The target is an excisionase from Xanthomonadaceae, a type of protein that helps remove integrated DNA from a chromosome. The site studied here spans loops and neighbouring helices, and the binder is a nanobody of 126 residues.

Target sequence: MDTYGHRDFRPFIPECAKVGIGRSKAYELAKAGLLETVNIGTRRFVYLDSLYTLPARLAAASTEVAA

Starting nanobody: QVQLVESGGGSVQAGGSLRLSCAASGNTSVIYAMGWFRQAPGKEREGVAALRPPSGTTYYADSVKGRFTVSLDNAKNTVYLQMNSLKPEDTALYYCAASYLVLGDSADKPERYNYWGQGTQVTVSA

Predicted structure:
């Protein structure tokens, strides 16, 4: 039993909506590697630690593109 | 800005052990994953081990499974690589790397890592 790997997850689109991220943007972020998701059957879930750290990681990703 | 500093490299005889450290500093809140890479002379850089700092290990190369263990000290923002049963083919420059991305099956891909240390040399003599 590996307790260090415990991770909370919630339904993908509804959880993203709680923080103002719409369906199209949520899928874009997951494709870009900025949100971590898992499929359980036909349903998709987001790991909460990826969502909670997203603002900092988005800022880092944006600064790598020079204006 | 994230800075990574490796330490703990050195020379050891085959069968020996070494522990590498990688201290992260700066804007460490952006780090989603950390990993170790190595590069031997004349070879391409290869992934060794990786973990997601809050939760644990996500990857080991087949060549090091059972011999190497990656671990994390959250309080010090430091990742360790415990290398046991070392072999001459483990001789390489070992790099610490960090990423703000979800790595998934790509934890061994250097292009997925955004921040790199300067490297620490590990030499294993027969």
């Amino acid at each position: 039993m590996d307790t260090y790997g415990h991770r909370d997850f919630r339904p993908f689109i509804p959880e993203c909506a709680k923080v103002g991220i719409g369906r199209s943007k949520a899928y874009e972020l997951a494709k870009a590697g900025l949100l971590e998701t898992v499929n359980i059957g036909t349903r998709r879930f987001v790991y909460l630690d990826s969502l909670y750290t997203l603002p900092a990681r988005l800022a880092a990703a944006s600064t790598e593109v020079a204006a | 800005q994230v800075q990574l500093v490796e330490s703990g490299g050195g020379s050891v005889q085959a069968g020996g052990s070494l522990r590498l450290s990688c201290a992260a500093s700066g804007n460490t809140s952006v780090i989603y994953a950390m990993g170790w890479f190595r590069q031997a002379p004349g070879k391409e850089r290869e992934g060794v081990a990786a973990l997601r700092p809050p939760s644990g290990t996500t990857y080991y190369a087949d060549s090091v499974k059972g011999r190497f263990t990656v671990s994390l000290d959250n309080a010090k923002n430091t990742v360790y690589l415990q290398m046991n049963s070392l072999k001459p083919e483990d001789t390489a420059l070992y790099y610490c790397a960090a990423s703000y991305l979800v790595l998934g099956d790509s934890a061994d891909k250097p292009e997925r890592y955004n921040y790199w240390g300067q490297g620490t040399q590990v030499t294993v003599s027969a």

Numbering runs sequentially along each chain, without an antibody scheme. All structures and binding effects are computed estimates, and none has been tested by experiment.

At the outset, the nanobody's CDR1 loop meets the target's Arg7, Glu36 and helical residues from Ser50 to Ala60. CDR2 lies by Arg7, while CDR3 reaches from Gly33 and Leu34 to Glu64. Each mutant is made from, and compared with, the best design so far, called the template. Swapped residues always belong to the binder, and the residues they touch to the target.

## Positions 102 and 109

The first mutant has proline in place of Val102 and arginine in place of Lys109, both in CDR3. Val102 shares a backbone hydrogen bond with Gly33 and packs against Gly33 and Glu36; Lys109 has no lasting contact. The predicted change in binding is a large decrease, and the template stays. No reliable binding pose emerges. Proline lacks an amide hydrogen and may disrupt the backbone pairing, though its effect is not isolated.

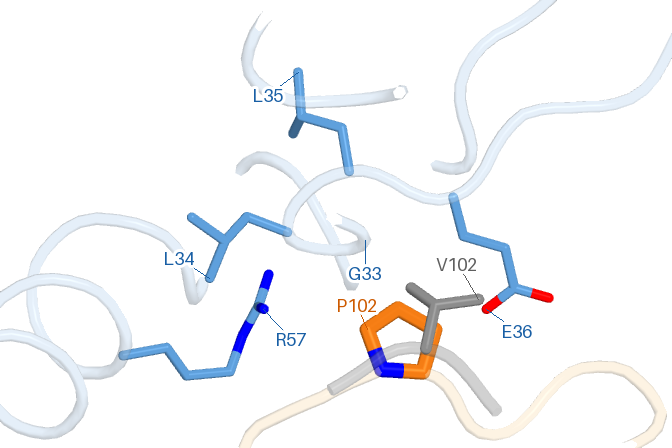
Proline in place of Val102 near the target's Gly33 and Glu36, with the old side chain gray, the new one orange and target residues blue. The close-ups each come from a single predicted structure, whose polar contacts are dashed; the text counts only contacts that most of the models share.

## Positions 54 and 102

Glycine replaces Pro54, which grazes Tyr4 from CDR2, and proline again replaces Val102. The swaps render the binder less potent in the model and are dropped. The pose is again uncertain. Both mutants share Pro102, which strengthens suspicion of it.

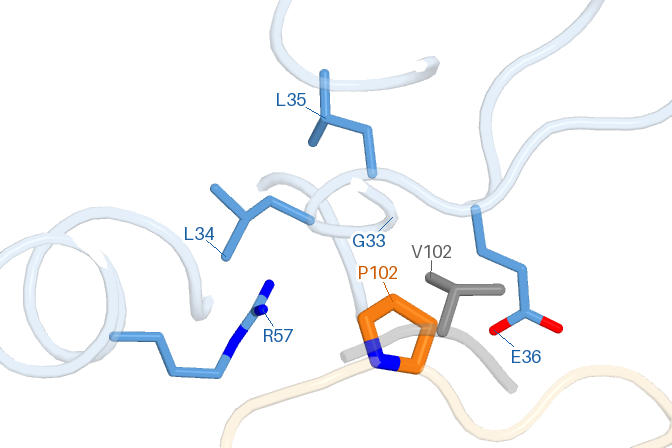
Proline in place of Val102, with the target's Gly33, Leu34 and Glu36.

## Positions 101 and 102

Arginine goes in place of Leu101, which rests on Gly33 and Leu34, and histidine in place of Val102. Put simply, this mutant is predicted to stick more tightly, and it becomes the template. His102 keeps valine's contacts, including the backbone bond. Arg101 lies on Gly33, and the binder's Tyr100 now reaches Leu34. Polar side chains may suit this region near the acidic Glu36, but neither swap can be credited alone.

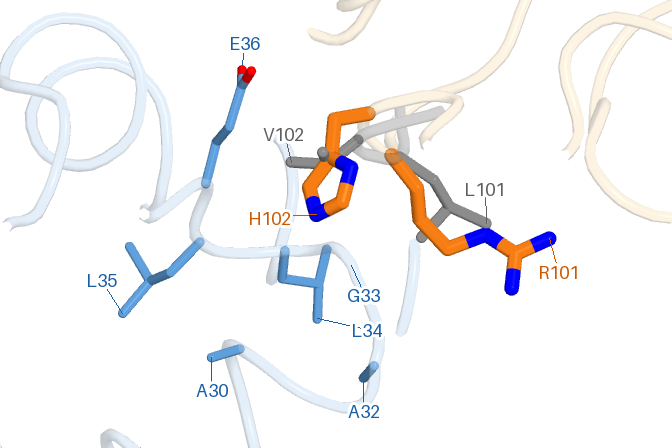
Arginine at 101 and histidine at 102, by the target's Gly33, Leu34 and Glu36.

## Positions 100 and 115

In CDR3, phenylalanine replaces Tyr100 and histidine replaces Tyr115. Tyr100 packs on Leu34, Arg57, Ala60, Ala61 and Glu64, hydrogen bonding to Glu64 and, by its backbone, to Arg57. Tyr115 only brushes Ala60. Should the binder carry this pair, its affinity is expected to fall sharply, so the template stands. The model finds no dependable pose, perhaps because phenylalanine lacks a hydroxyl to offer Glu64.

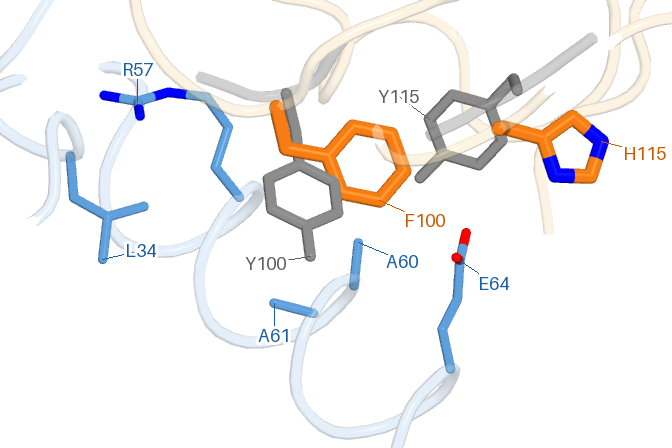
Phenylalanine at 100 and histidine at 115, by the target's Arg57, Ala60 and Glu64.

## Positions 30, 32, 52 and 102

Histidine replaces Val30, serine Tyr32, glutamine Arg52 and asparagine His102. Val30 packs on Ala56 and Ala60, and Tyr32 hydrogen bonds to Arg7 and Glu36 while lying against Ser50 and Arg57. Arg52 forms a salt bridge with Glu36 but sits near the like-charged Arg7; His102 pairs with Gly33. The computed verdict is a large loss, and the mutant is discarded. It has no trustworthy pose. Removing the well-connected tyrosine is one plausible cause among four.

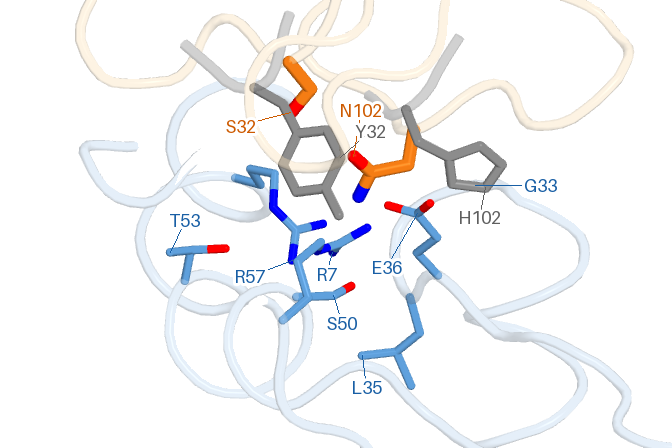
Serine at 32 and asparagine at 102, with the target's Arg7, Gly33, Glu36 and Ser50.

## Positions 52, 53, 100 and 115

This mutant has histidine in place of Arg52, by Arg7 and Glu36, and alanine in place of Pro53, which lacks a steady contact. Phenylalanine again replaces Tyr100, and histidine Tyr115. With these four swaps, predicted binding improves greatly, giving a new template.

The pose shifts. Ala53 packs on Met1 and bonds through its backbone to Thr3, while the binder's Thr28 and Ile31 also engage Met1. His52 has no lasting contact. Phe100 retains the backbone bond to Arg57 and packs on Ala60, Ala61 and Glu64, and His115 hydrogen bonds to Glu64. Since the CDR3 pair fared badly alone, the CDR2 swaps appear decisive, perhaps by easing repulsion from Arg7 and freeing an amide at 53 to meet the target's N-terminal segment.

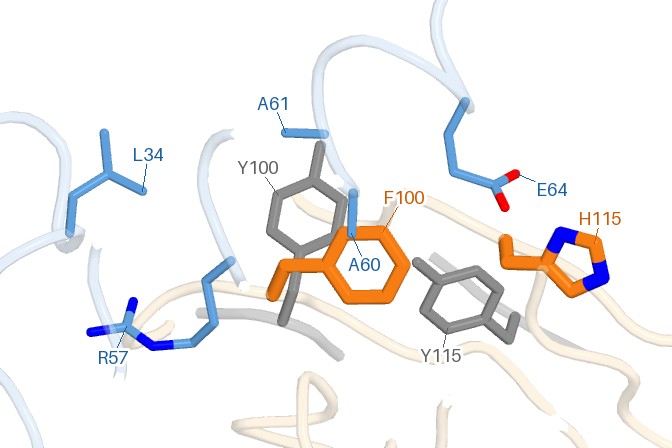
Phenylalanine at 100 and histidine at 115, with the target's Leu34, Arg57, Ala61 and Glu64.

## Positions 29, 53, 54 and 55

Threonine replaces Ser29, proline Ala53, phenylalanine Pro54 and isoleucine Ser55. Ser29 skims Met1 and Asp2, and Ser55 skims Arg7. Ala53 holds Met1 and Thr3, while Pro54 pairs backbones with Tyr4 and packs on Tyr4 and Arg7. Predicted binding shows a large decrease, and the template is retained. No convincing pose remains; remodelling CDR2 probably spoils its fit to the N-terminal backbone.

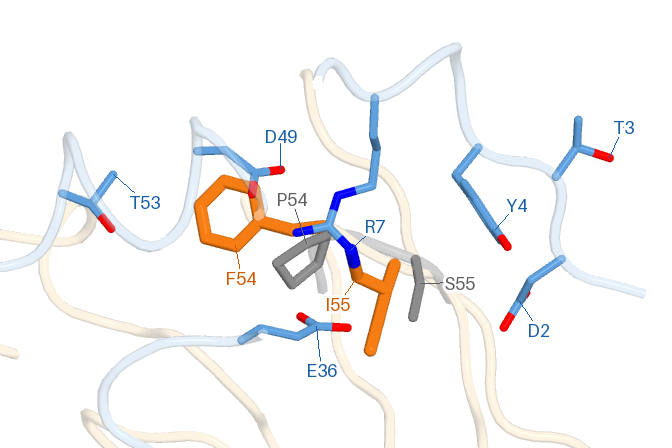
Phenylalanine at 54 and isoleucine at 55, near the target's Thr3, Tyr4 and Arg7.

## Positions 53 and 115

Lysine goes in place of Ala53, the partner of Met1 and Thr3, and tyrosine in place of His115, the partner of Glu64. The pair renders the modelled binder less potent and is not kept. The pose moves: Lys53 makes no steady contact, Tyr115 only grazes Ala60 and Glu64, and the binder's Thr28, Ile31 and Met34 release Met1. Extra packing by Phe100 evidently does not compensate. Lysine may be too long and charged for this spot.

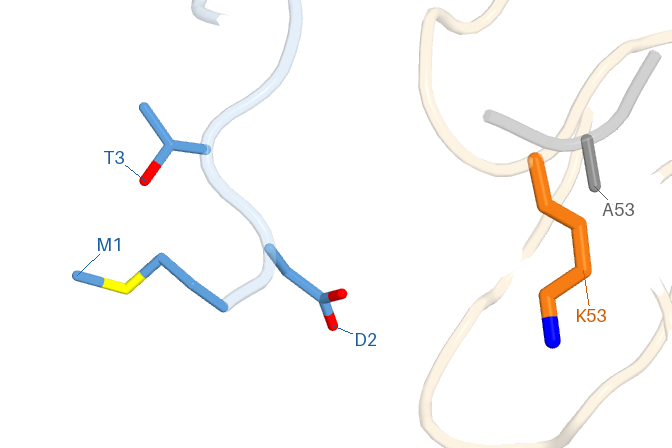
Lysine in place of Ala53, beside the target's Met1, Asp2 and Thr3.

## Position 29

Isoleucine replaces Ser29, in light contact with Met1 and Asp2. This binder is predicted to stick less tightly, so serine stays. Ile29 keeps those faint contacts and adds one with Thr53, which does little to explain the loss.

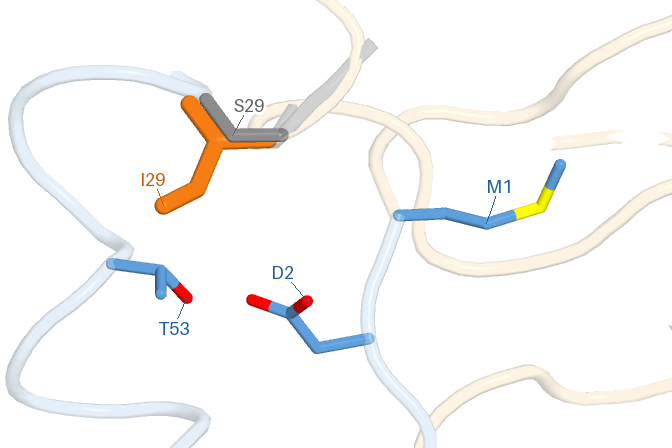
Isoleucine in place of Ser29, with the target's Met1, Asp2 and Thr53.

## Positions 29, 34, 55 and 112

Alanines replace the lightly engaged Ser29 and Ser55. Isoleucine replaces Met34, which packs on Met1, and lysine replaces Arg112, which hydrogen bonds to the Ala32 backbone. Should the binder carry all four, its computed affinity falls steeply, and the template is unchanged. The pose is unresolved. Branched isoleucine may fit Met1 poorly, but the blame cannot be assigned.

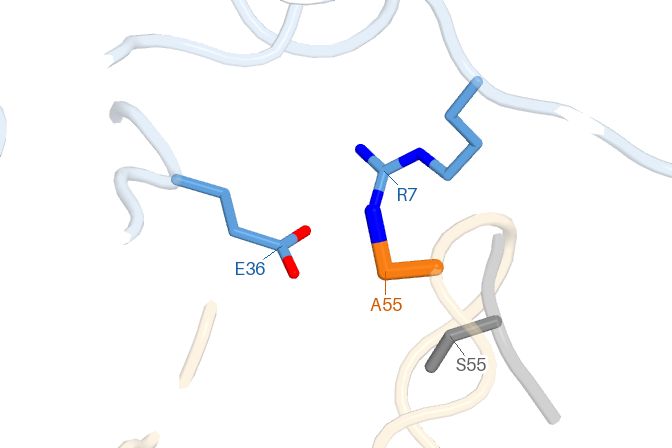
Alanine in place of Ser55, near the target's Arg7 and Glu36.

## Position 101

Leucine returns in place of Arg101, which now hydrogen bonds to the Ala32 backbone and packs on Gly33 and Leu34. The model's call is a large loss, so arginine remains. Leucine preserves the packing but not the bond, although the binder's His52 gains one to Glu36. This single swap suggests that arginine's polar tip matters, plausibly by capping the end of the target helix at Ala32.

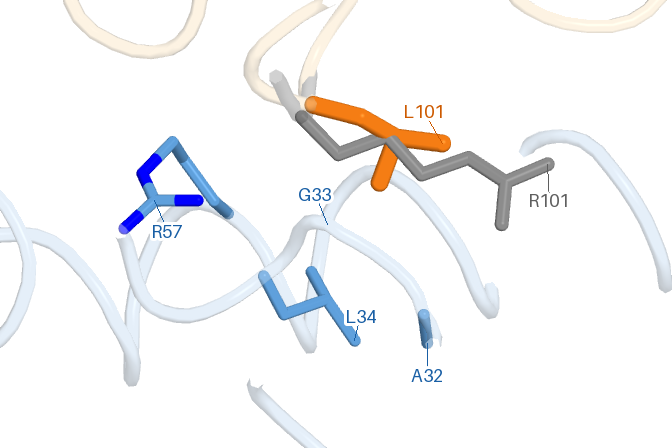
Leucine in place of Arg101, by the target's Ala32, Gly33 and Leu34.

## Position 33

Valine goes in place of Ala33, a CDR1 residue with no steady target contact. Here predicted binding improves, and the mutant becomes the template. Val33 makes no steady contact either, but the binder's Tyr32 gains a hydrogen bond to Ser50 and His52 one to Glu36, while Arg112 loses its bond to Ala32. The effect seems indirect, with valine perhaps bracing the neighbouring loops.

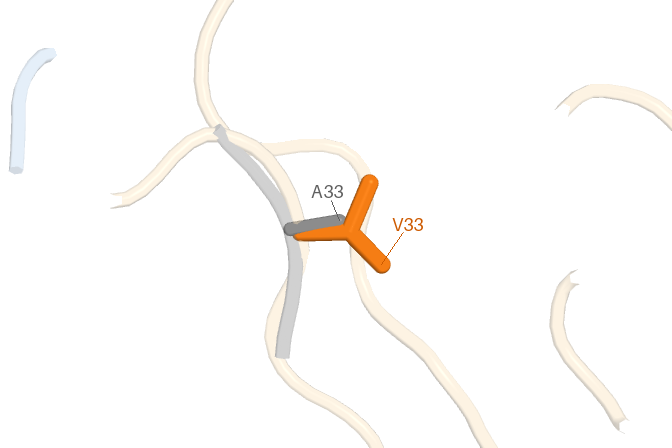
Valine in place of Ala33, with no target residue close enough to be drawn.

## Position 30

Tyrosine replaces Val30, which sits on Ala56, Arg57 and Ala60. The predicted change is a large decrease, and valine is retained. Tyr30 loses Ala60, and the binder's Tyr32 parts from Ser50, though its Asn114 picks up Glu64. The ring is probably too bulky to lie close against this helix.

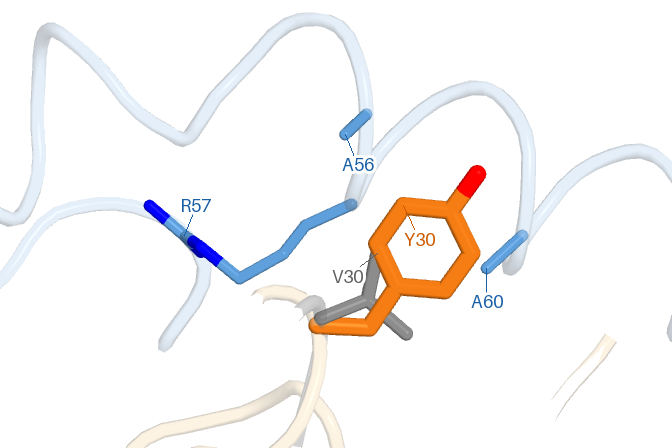
Tyrosine in place of Val30, against the target's Ala56, Arg57 and Ala60.

## Positions 53 and 102

Asparagine replaces Ala53, on Met1 and Thr3, and leucine replaces His102, on Gly33 and Glu36. They render the binder far less potent in the prediction and are rejected. Leu102 keeps histidine's contacts, but Asn53 merely brushes Tyr4. The binder's Thr28 and Ile31 lose Met1, and Tyr32 loses its bond to Arg7. As with lysine, a larger residue at 53 seems to dislodge the N-terminus, though leucine may contribute.

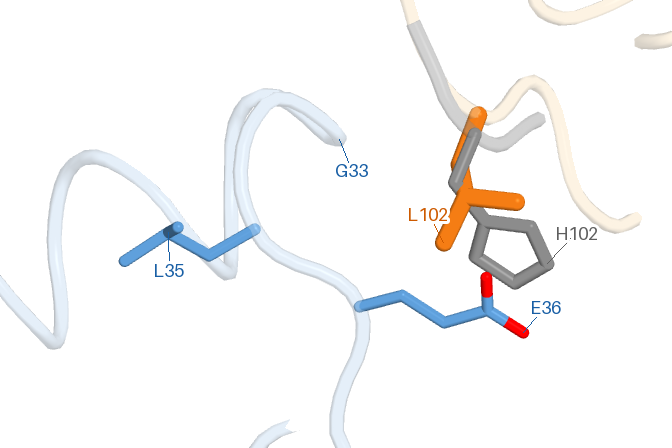
Leucine in place of His102, with the target's Gly33, Leu35 and Glu36.

## Positions 31 and 34

Tryptophan replaces Ile31 and threonine replaces Met34, both of which pack on Met1. This mutant is expected to stick much less tightly, and the template holds. The pose shifts, neither new residue keeps a contact, and the binder's Thr28 and Ala53 also let go of the N-terminus. Enlarging one wall and shrinking another likely ruins the pocket for Met1.

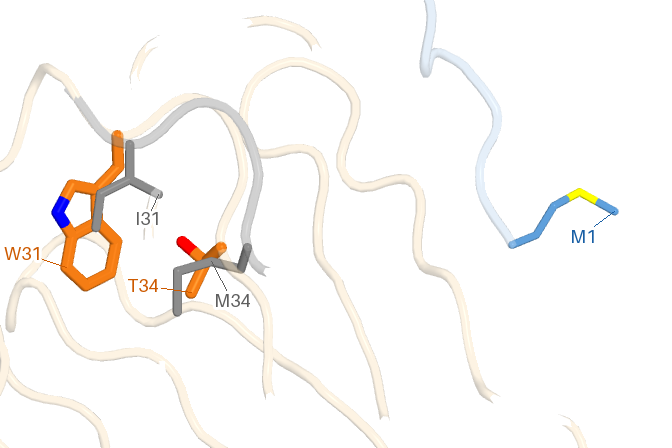
Tryptophan at 31 and threonine at 34, beside the target's Met1.

## Positions 100 and 102

Threonine goes in place of Phe100, which covers Ala60, Ala61 and Glu64, and serine in place of His102, on Gly33 and Glu36. With both, modelled affinity drops steeply, and the swaps are discarded. The backbone bonds survive and Ser102 keeps its packing, but Thr100 no longer covers the helix. Losing the aromatic ring is the likelier cause.

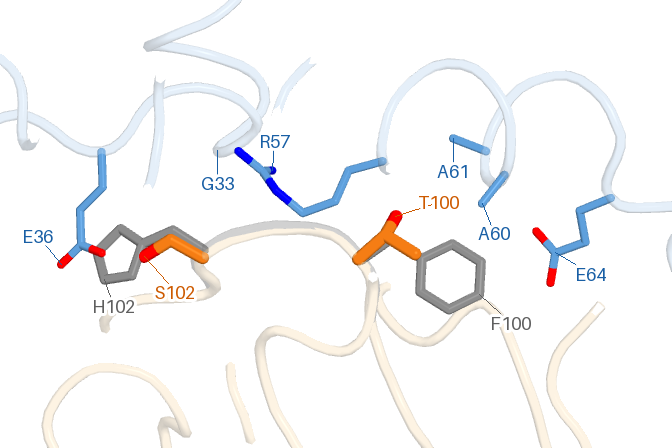
Threonine at 100 and serine at 102, with the target's Gly33, Glu36, Ala60 and Glu64.

## What the target asks of a binder

The best design carries Val33, His52, Ala53, Phe100, Arg101, His102 and His115. It is predicted to bind far better than the starting nanobody, with a confidently modelled interface.

Final nanobody: QVQLVESGGGSVQAGGSLRLSCAASGNTSVIYVMGWFRQAPGKEREGVAALHAPSGTTYYADSVKGRFTVSLDNAKNTVYLQMNSLKPEDTALYYCAASFRHLGDSADKPERYNHWGQGTQVTVSA

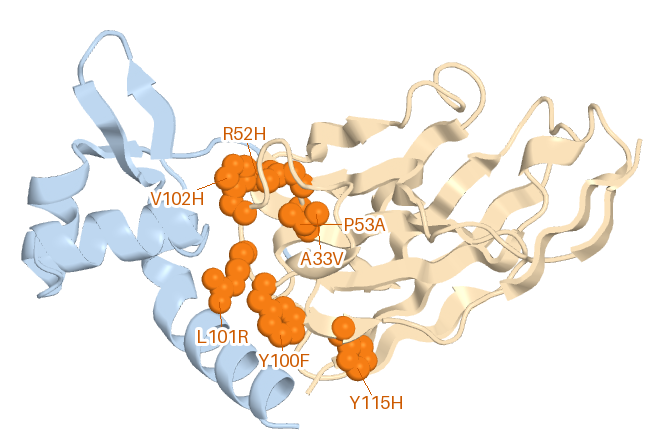
The final complex, target pale blue and binder pale orange, with side chains that differ from the start as orange spheres.

The predictions favor a hydrophobic pocket for the target's Met1, lined by the binder's Ile31, Met34, Ala53 and framework Leu72 and Val79. Backbone bonds from Thr28, Ala53 and Pro54 secure the same N-terminal segment. Against the target's helix at Ala56 to Glu64, they favor compact valine at 30, an aromatic ring at 100 and histidine at 115 to bond with Glu64.

In the polar centre, the preferred binder keeps Tyr32 for the target's Arg7, Glu36 and Ser50, and His52 for Glu36, with Val33 as apparent indirect support. Arg101 bonds to the target's Ala32 backbone, and position 102 pairs with Gly33.

The predictions disfavor tyrosine at 30, isoleucine at 29 and leucine at 101. With less certainty, because the swaps came in groups, they also disfavor proline at 102, anything larger than alanine at 53, a small residue at 100 and reshaping the Met1 pocket.